Designing a nanobody against Granulosicoccus phosphoglycolate phosphatase

This site on phosphoglycolate phosphatase from Granulosicoccus mixes exposed leucine and proline with polar groups and charges of both signs, spread over helices and loops. A binder has to cover the greasy patches while supplying partners for the polar groups it shields from water.

Target sequence: MELVAIDLDGTLVDSVKDLHQAVNTMQAALSRHISDEDDVRHWVGNGIERLVHRALTGDMLQNADAVLFEHAMVIFRQAYANVNGHYSSLYPGVRQGLEWMASLGVPMVMVTNKASAFSRPLLKHLAIDKYFAHQIGGDDVTAKKPSAEPLLLAASLCSATPQRSLLIGDSIADFQAARAAGFACIGVSYGYNHGRAVRSLDSNLAPDAVIDSFLELPAQFARLQRGWV

Starting nanobody: EVQLVESGGGLVQAGGSLRLSCAASGFPLSSSDSYWYRQAPGKEREWVAAISPNGKTFYADSVKGRFTISRDNSKNTVYLQMNSLKPEDTAVYYCNVELVRGGRVIGDYWGQGTQVTVSS

Folding the sequences together gives this model.
Amino acid sequence: MELVAIDLDGTLVDSVKDLHQAVNTMQAALSRHISDEDDVRHWVGNGIERLVHRALTGDMLQNADAVLFEHAMVIFRQAYANVNGHYSSLYPGVRQGLEWMASLGVPMVMVTNKASAFSRPLLKHLAIDKYFAHQIGGDDVTAKKPSAEPLLLAASLCSATPQRSLLIGDSIADFQAARAAGFACIGVSYGYNHGRAVRSLDSNLAPDAVIDSFLELPAQFARLQRGWV
Amino acid sequence: EVQLVESGGGLVQAGGSLRLSCAASGFPLSSSDSYWYRQAPGKEREWVAAISPNGKTFYADSVKGRFTISRDNSKNTVYLQMNSLKPEDTAVYYCNVELVRGGRVIGDYWGQGTQVTVSS
Repeated sequence: MELVAIDLDGTLVDSVKDLHQAVNTMQAALSRHISDEDDVRHWVGNGIERLVHRALTGDMLQNADAVLFEHAMVIFRQAYANVNGHYSSLYPGVRQGLEWMASLGVPMVMVTNKASAFSRPLLKHLAIDKYFAHQIGGDDVTAKKPSAEPLLLAASLCSATPQRSLLIGDSIADFQAARAAGFACIGVSYGYNHGRAVRSLDSNLAPDAVIDSFLELPAQFARLQRGWV
Repeated sequence: EVQLVESGGGLVQAGGSLRLSCAASGFPLSSSDSYWYRQAPGKEREWVAAISPNGKTFYADSVKGRFTISRDNSKNTVYLQMNSLKPEDTAVYYCNVELVRGGRVIGDYWGQGTQVTVSS
């Protein structure tokens, strides 16, 4: 194992409550109806611009009116900056899994579609920033996940071979990025995958394995390393 | 108020066995993740065993096959059965519980620790 790349929202951190509050601060400021937390949970995963479009249109794919969107983004960024970290917490077992991986001496890189202005304070607030040799936010790359670019950047920074590297993530964007980069991929069952259970994904979209807790990582690492011999 | 009290530590010869107990009050262990950690002199604290709310168990490689974690929900107590003890197992053993609500950790609690010493 030469590198572990790890997603943030829905993998390490349950961040939807902060995002929900920021979305509804934005909606209220625009004199719009508030969004349900379950809707925001459905929308999360493709960056804050895509989240705001989804909140304004109620549609996963539509873009909002450009003037409205630009205004909404100013409000959202301020609202999210104010609340980021307040209602976020680690998923069960994540701290122990990070401690275990750190004991192996394998470099870990956080790779997120979230902008670095929000991801860096969140990691520091939760006291897990110390585990990561590098942090790659959505604004550190030309193309975000599902592009291979963020993972290939992580591998380059760590002098790691993609074929001996692992991505841990929660969504199809993660699994597609790993496949495109030649990384092994573990999916978590508990995160944000736009309402689709990770275990039910077709084989061309699925990760190599699915875990319910980071406490399962020692067994998965042993399995992966036996396959690499 | 949340409290965790460890017991069952002591001095034992290499190859021997001990059973540690962690009695919890103020919340049900049946809805929490429970861990046994240890800290040897001059080392960082490390987890060695875990049990989830649904009873699934996990072990560090250094103790796998020798240690068994279990939980008795009626006594609100988590146990660590330690067999085939080695001098390397000498440490202060801590009970740790992560309180979970809605699938997320909302509290992190530690006991005061119990000393385990394994003589060669």

Every structure and binding outcome here is a computed estimate, and none has been measured.

In the starting model, binder Y35, Y37, W47 and E98 surround target Q96. Binder F58 and K56 meet target E216, while the CDR3 loop runs past target P92 toward target D14. Each variant is built from and compared with the baseline, the best design so far. Residues belong to the binder unless marked as the target's.

Problem 1. Do Y35→D, A50→K, F58→I and R104→N strengthen the binder's predicted hold on the target?

Solution. No, predicted binding gets much weaker. In the baseline, Y35 in CDR1 hydrogen-bonds to target Q96, F58 and A50 in CDR2 respectively cover and graze target L215, and R104 in CDR3 forms a salt bridge with target D14. The variant cannot be placed reliably. Losing two rings and an ion pair probably hurts, though no single substitution can be blamed.

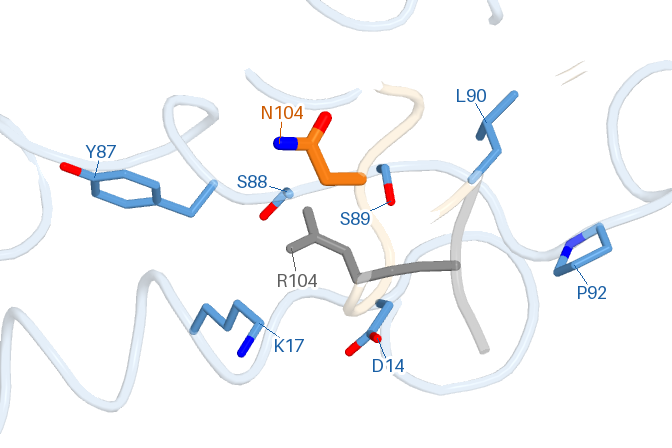
R104→N is overlaid on the baseline pose, old side chain gray and new orange, with target residues including D14, K17 and S89 in blue. Throughout, dashed lines are the polar contacts of just the one model drawn; the description keeps to bonds found in a majority of the models.

Problem 2. Say we engineer D33→N and Y35→R into CDR1. Gain, loss, or no real change?

Solution. A large predicted loss, with no dependable binding geometry. D33 only brushes target P92, whereas Y35 lies against target Q96 and L215. A flexible, charged arginine is probably a poor replacement for a flat ring beside leucine.

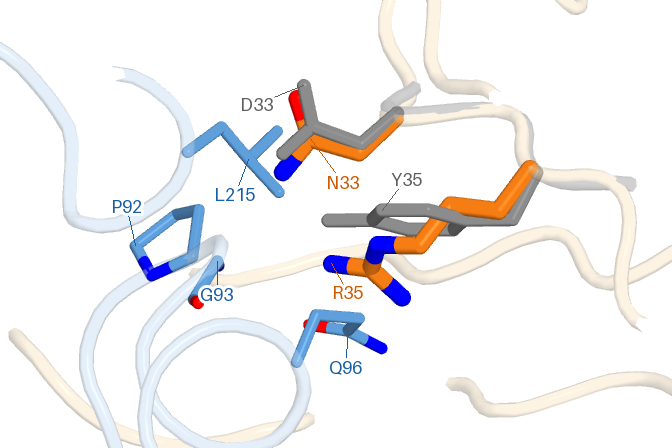
Y35→R and D33→N are overlaid on the baseline pose with target P92, G93, Q96 and L215.

Problem 3. Are F58→M and R104→K a gain-of-affinity pair?

Solution. No, they sharply reduce predicted affinity and leave the pose uncertain. Methionine is still hydrophobic but lacks the ring that covers target L215 and E216. Lysine is still positive but may not reproduce arginine's network, which includes hydrogen bonds to target S89 and the backbone of target Y87.

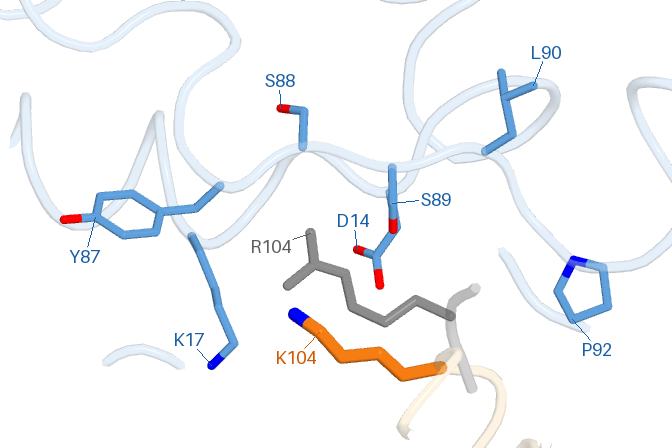
R104→K is shown with target D14, K17, Y87 and S89.

Problem 4. True or false: S52→E with D108→E strengthens predicted binding.

Solution. True, predicted binding improves, and this becomes the baseline. In CDR2, S52 has no lasting contact, while the longer E52 just reaches target S213 and L215. Position 108 in CDR3 has no stable partner before or after. The extra reach at 52 may help, but such light contacts explain little.

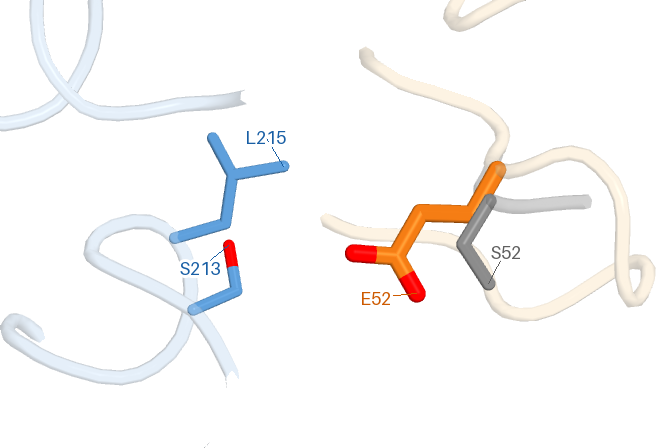
S52→E is shown with target S213 and L215.

Problem 5. Do P53→L, G103→R and I106→V tighten the modelled grip?

Solution. Yes, modelled binding is much stronger, and all three carry forward. G103 in CDR3 only skims target Y91 and P92, whereas R103 rests against target Y190 and hydrogen-bonds to the backbone of target D212. Positions 53 and 106 make no lasting contact, but E52 now settles against target L215. The gain could come from the new contacts, altered loop shape, or both.

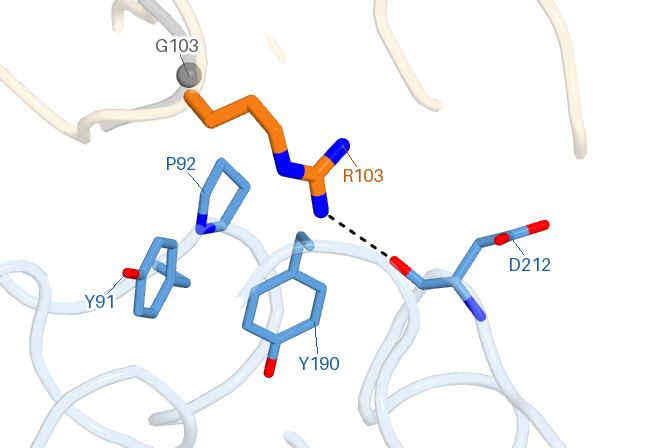
G103→R is shown with target Y91, P92, Y190 and D212.

Problem 6. Say we introduce S31→I, D33→V and L99→I. Gain, loss, or no real change?

Solution. No real change is predicted, so the baseline stays. Positions 31 in CDR1 and 99 in CDR3 remain without partners, and V33 grazes target P92 as aspartate does. Elsewhere, Y35 and E98 gain hydrogen bonds to the backbone of target G93, and Y37 leans on target E99. These gains may offset the loss of K56's salt bridge to target E216 and E98's bond to target Q96.

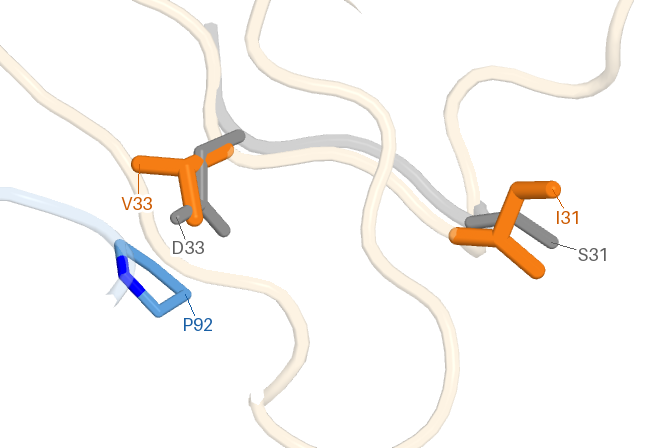
D33→V and S31→I are shown with target P92.

Problem 7. Are S31→I, S32→A and D33→V a gain-of-affinity combination?

Solution. No, predicted affinity is about the same, and they are not kept. Of these CDR1 residues, only V33 reaches the target, lightly touching its P92 and now its L215. The links from K56 to target E216 and from E98 to target Q96 again disappear, perhaps balanced by new contacts from Y35, Y37 and A50.

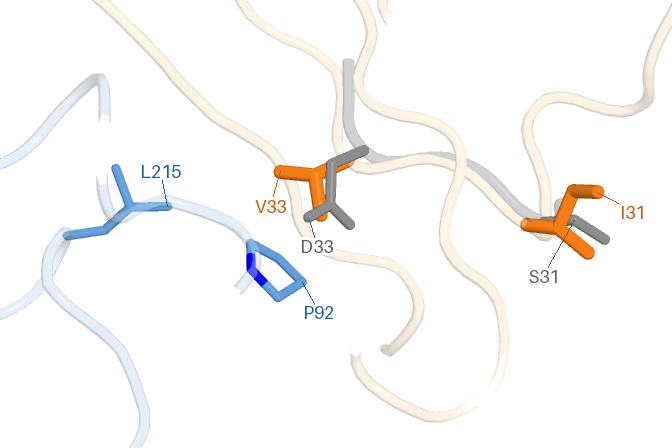
D33→V and S31→I are shown with target P92 and L215.

Problem 8. True or false: D33→V, K56→S, F58→Y and V106→I strengthen predicted binding.

Solution. False; predicted binding gets much weaker, despite added contacts with target G93 and L215. S56 gives up the salt bridge to target E216, while Y58 still covers target L215 and E216. V33 stays marginal and I106 has no partner. Since variants 6 and 7 lose that bridge without clear cost, the added tyrosine hydroxyl may also matter, but the contacts do not settle it.

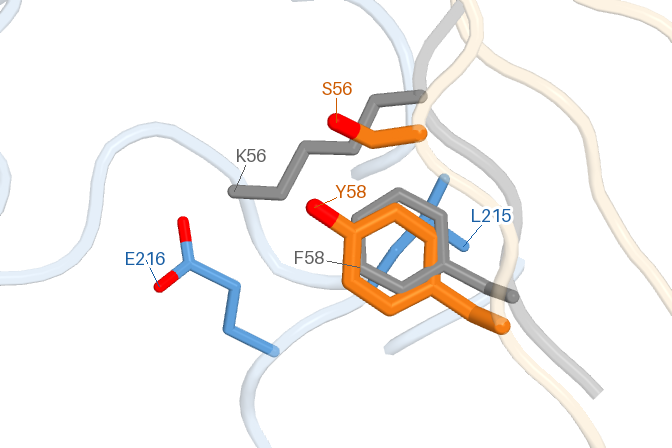
F58→Y and K56→S are shown with target L215 and E216.

Problem 9. Do D33→I, K56→S, F58→Y and V106→I strengthen the computed hold?

Solution. No, computed binding is far weaker than the baseline's. This repeats variant 8 with a larger residue at 33, near target P92, and now no reliable placement emerges. The shared CDR2 substitutions facing target E216 are plausible causes of both losses.

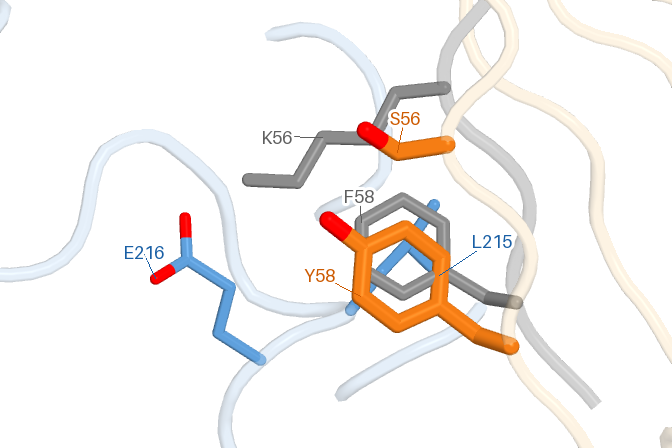
F58→Y and K56→S appear with target L215 and E216.

Problem 10. Say we build in Y35→V, F58→W, N96→P and R103→I. Gain, loss, or no real change?

Solution. A large predicted loss, with the pose unresolved. Valine cannot supply Y35's hydrogen bond to target Q96, nor isoleucine R103's bond to target D212. Tryptophan may crowd target L215, and proline may distort the base of CDR3, where binder N96 brushes target Q96.

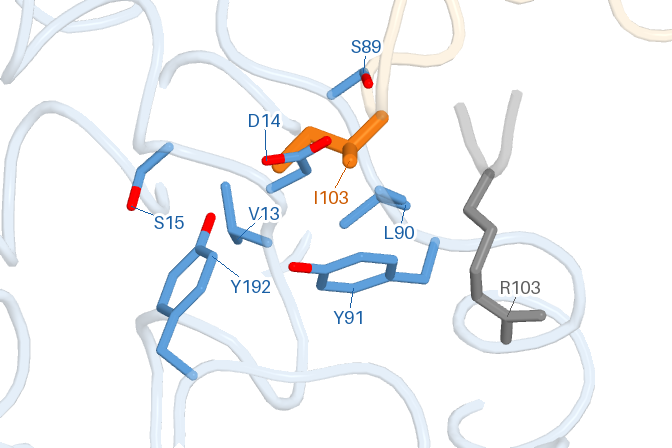
R103→I is overlaid on the baseline pose with target residues including D14, L90, Y91 and Y192.

Problem 11. Are F58→K, R103→S and R104→T gain-of-affinity substitutions?

Solution. No, together they greatly reduce expected affinity, and the model finds no convincing complex. Lysine replaces the ring beside target L215 with a charge. Serine and threonine are probably too short to reproduce the arginines' contacts with target Y190 and D14, respectively.

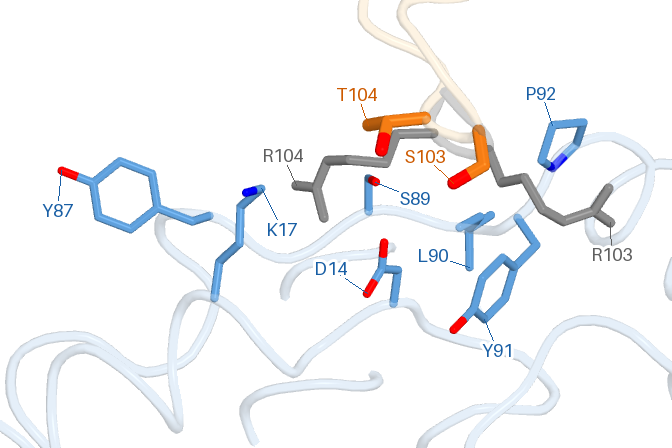
R104→T and R103→S are overlaid on the baseline pose with target residues including D14, K17, Y87 and Y91.

Problem 12. True or false: S32→A, D33→V, N54→D and R103→N strengthen predicted binding.

Solution. True, predicted binding improves, and all four enter the baseline. N103 loses the bond to target D212 and only skims target Y91, P92 and Y190, so arginine is evidently dispensable here. A32 and D54 have no stable partners, and V33 grazes target P92 and L215. Elsewhere, E98 switches from target Q96 to the backbone of target G93, Y37 leans on target E99, and R104 nears the like-charged target K17. These contacts do not clearly explain the gain.

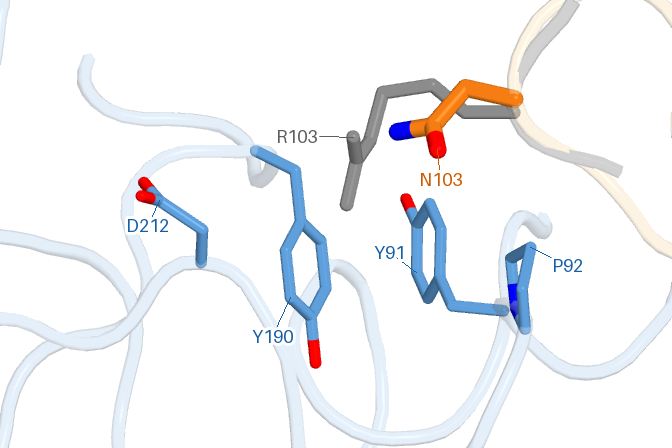
R103→N is shown with target Y91, P92, Y190 and D212.

Problem 13. Do E52→S and F58→I strengthen the binder's modelled hold?

Solution. No, modelled binding becomes much weaker and the placement doubtful. In this baseline, E52 hydrogen-bonds to target S213 and joins F58 against target L215. A short serine and a branched isoleucine probably leave that patch poorly covered.

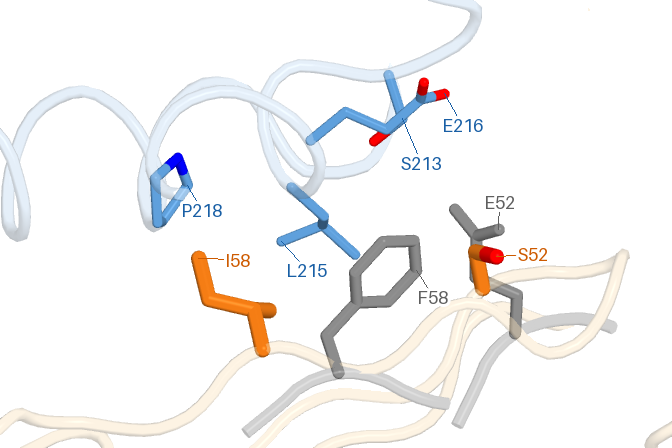
F58→I and E52→S are shown with target S213, L215, E216 and P218.

Problem 14. Say we make Y35→M and E98→Q. Gain, loss, or no real change?

Solution. A large predicted loss, without a trustworthy pose. Methionine lacks both the ring and the hydroxyl that Y35 offers target Q96. Glutamine could still hydrogen-bond to the backbone of target G93, though perhaps less well than charged E98. Either substitution could be responsible.

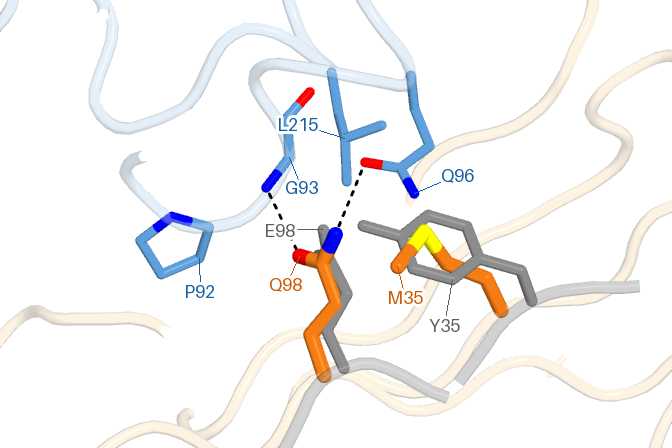
Y35→M and E98→Q are shown with target P92, G93, Q96 and L215.

Problem 15. Are Y35→K, V105→F and E108→N a gain-of-affinity set?

Solution. No, predicted affinity falls steeply and the binding geometry is unclear. Lysine removes the ring against target Q96 and L215, and neutral asparagine cannot keep the salt bridge that E108 now makes with target R95. V105 in CDR3 sits against target P92 and pairs backbone to backbone with target L90, a close fit that bulky phenylalanine may disrupt.

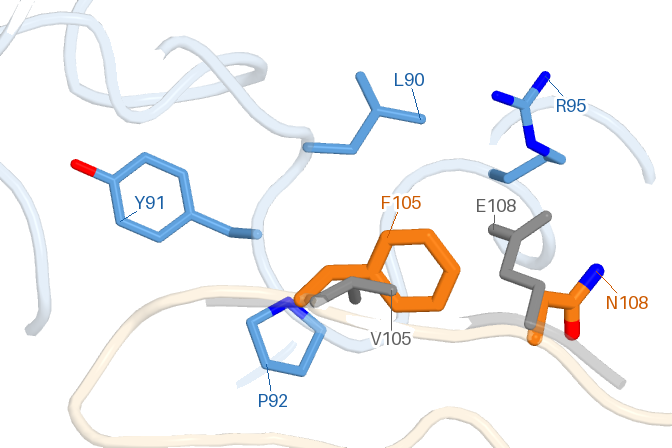
V105→F and E108→N are shown with target L90, Y91, P92 and R95.

The best design is variant 12, which has a confidently modelled interface and is predicted to bind far better than the start. It carries S32→A, D33→V, S52→E, P53→L, N54→D, G103→N, I106→V and D108→E.

Final sequence: EVQLVESGGGLVQAGGSLRLSCAASGFPLSSAVSYWYRQAPGKEREWVAAIELDGKTFYADSVKGRFTISRDNSKNTVYLQMNSLKPEDTAVYYCNVELVRGNRVVGEYWGQGTQVTVSS

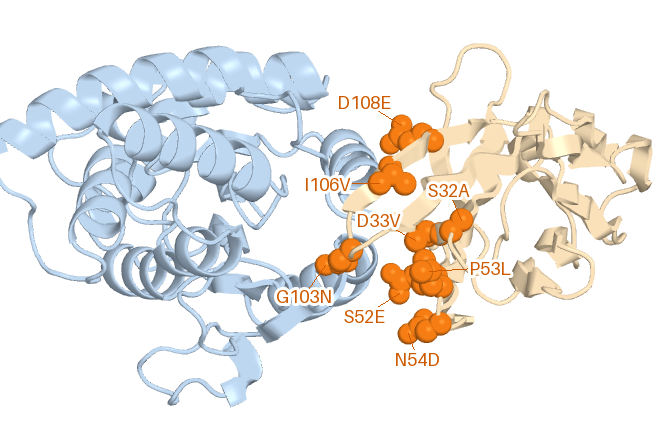
The final complex shows the target in pale blue and the binder in pale orange, with side chains that differ from the start as orange spheres.

The predictions favor an aromatic core over target Q96, E99 and L215, built from Y35, F58 and framework residues Y37 and W47. In CDR3 they favor arginine at 104 for target D14, Y87 and S89, compact valines at 100 and 105 against target P92, and glutamate at 98 for the backbone of target G93. Long charged side chains complete the rim: E52 meets target S213, K56 meets target E216, and E108 meets target R95. Positions 31 to 33 appear tolerant, and 103 accommodates arginine or asparagine.

The predictions argue against replacing Y35, F58 or R104, even with similar residues. Every variant that does so fares much worse, although each carries other substitutions too, so the importance of any one position remains an inference.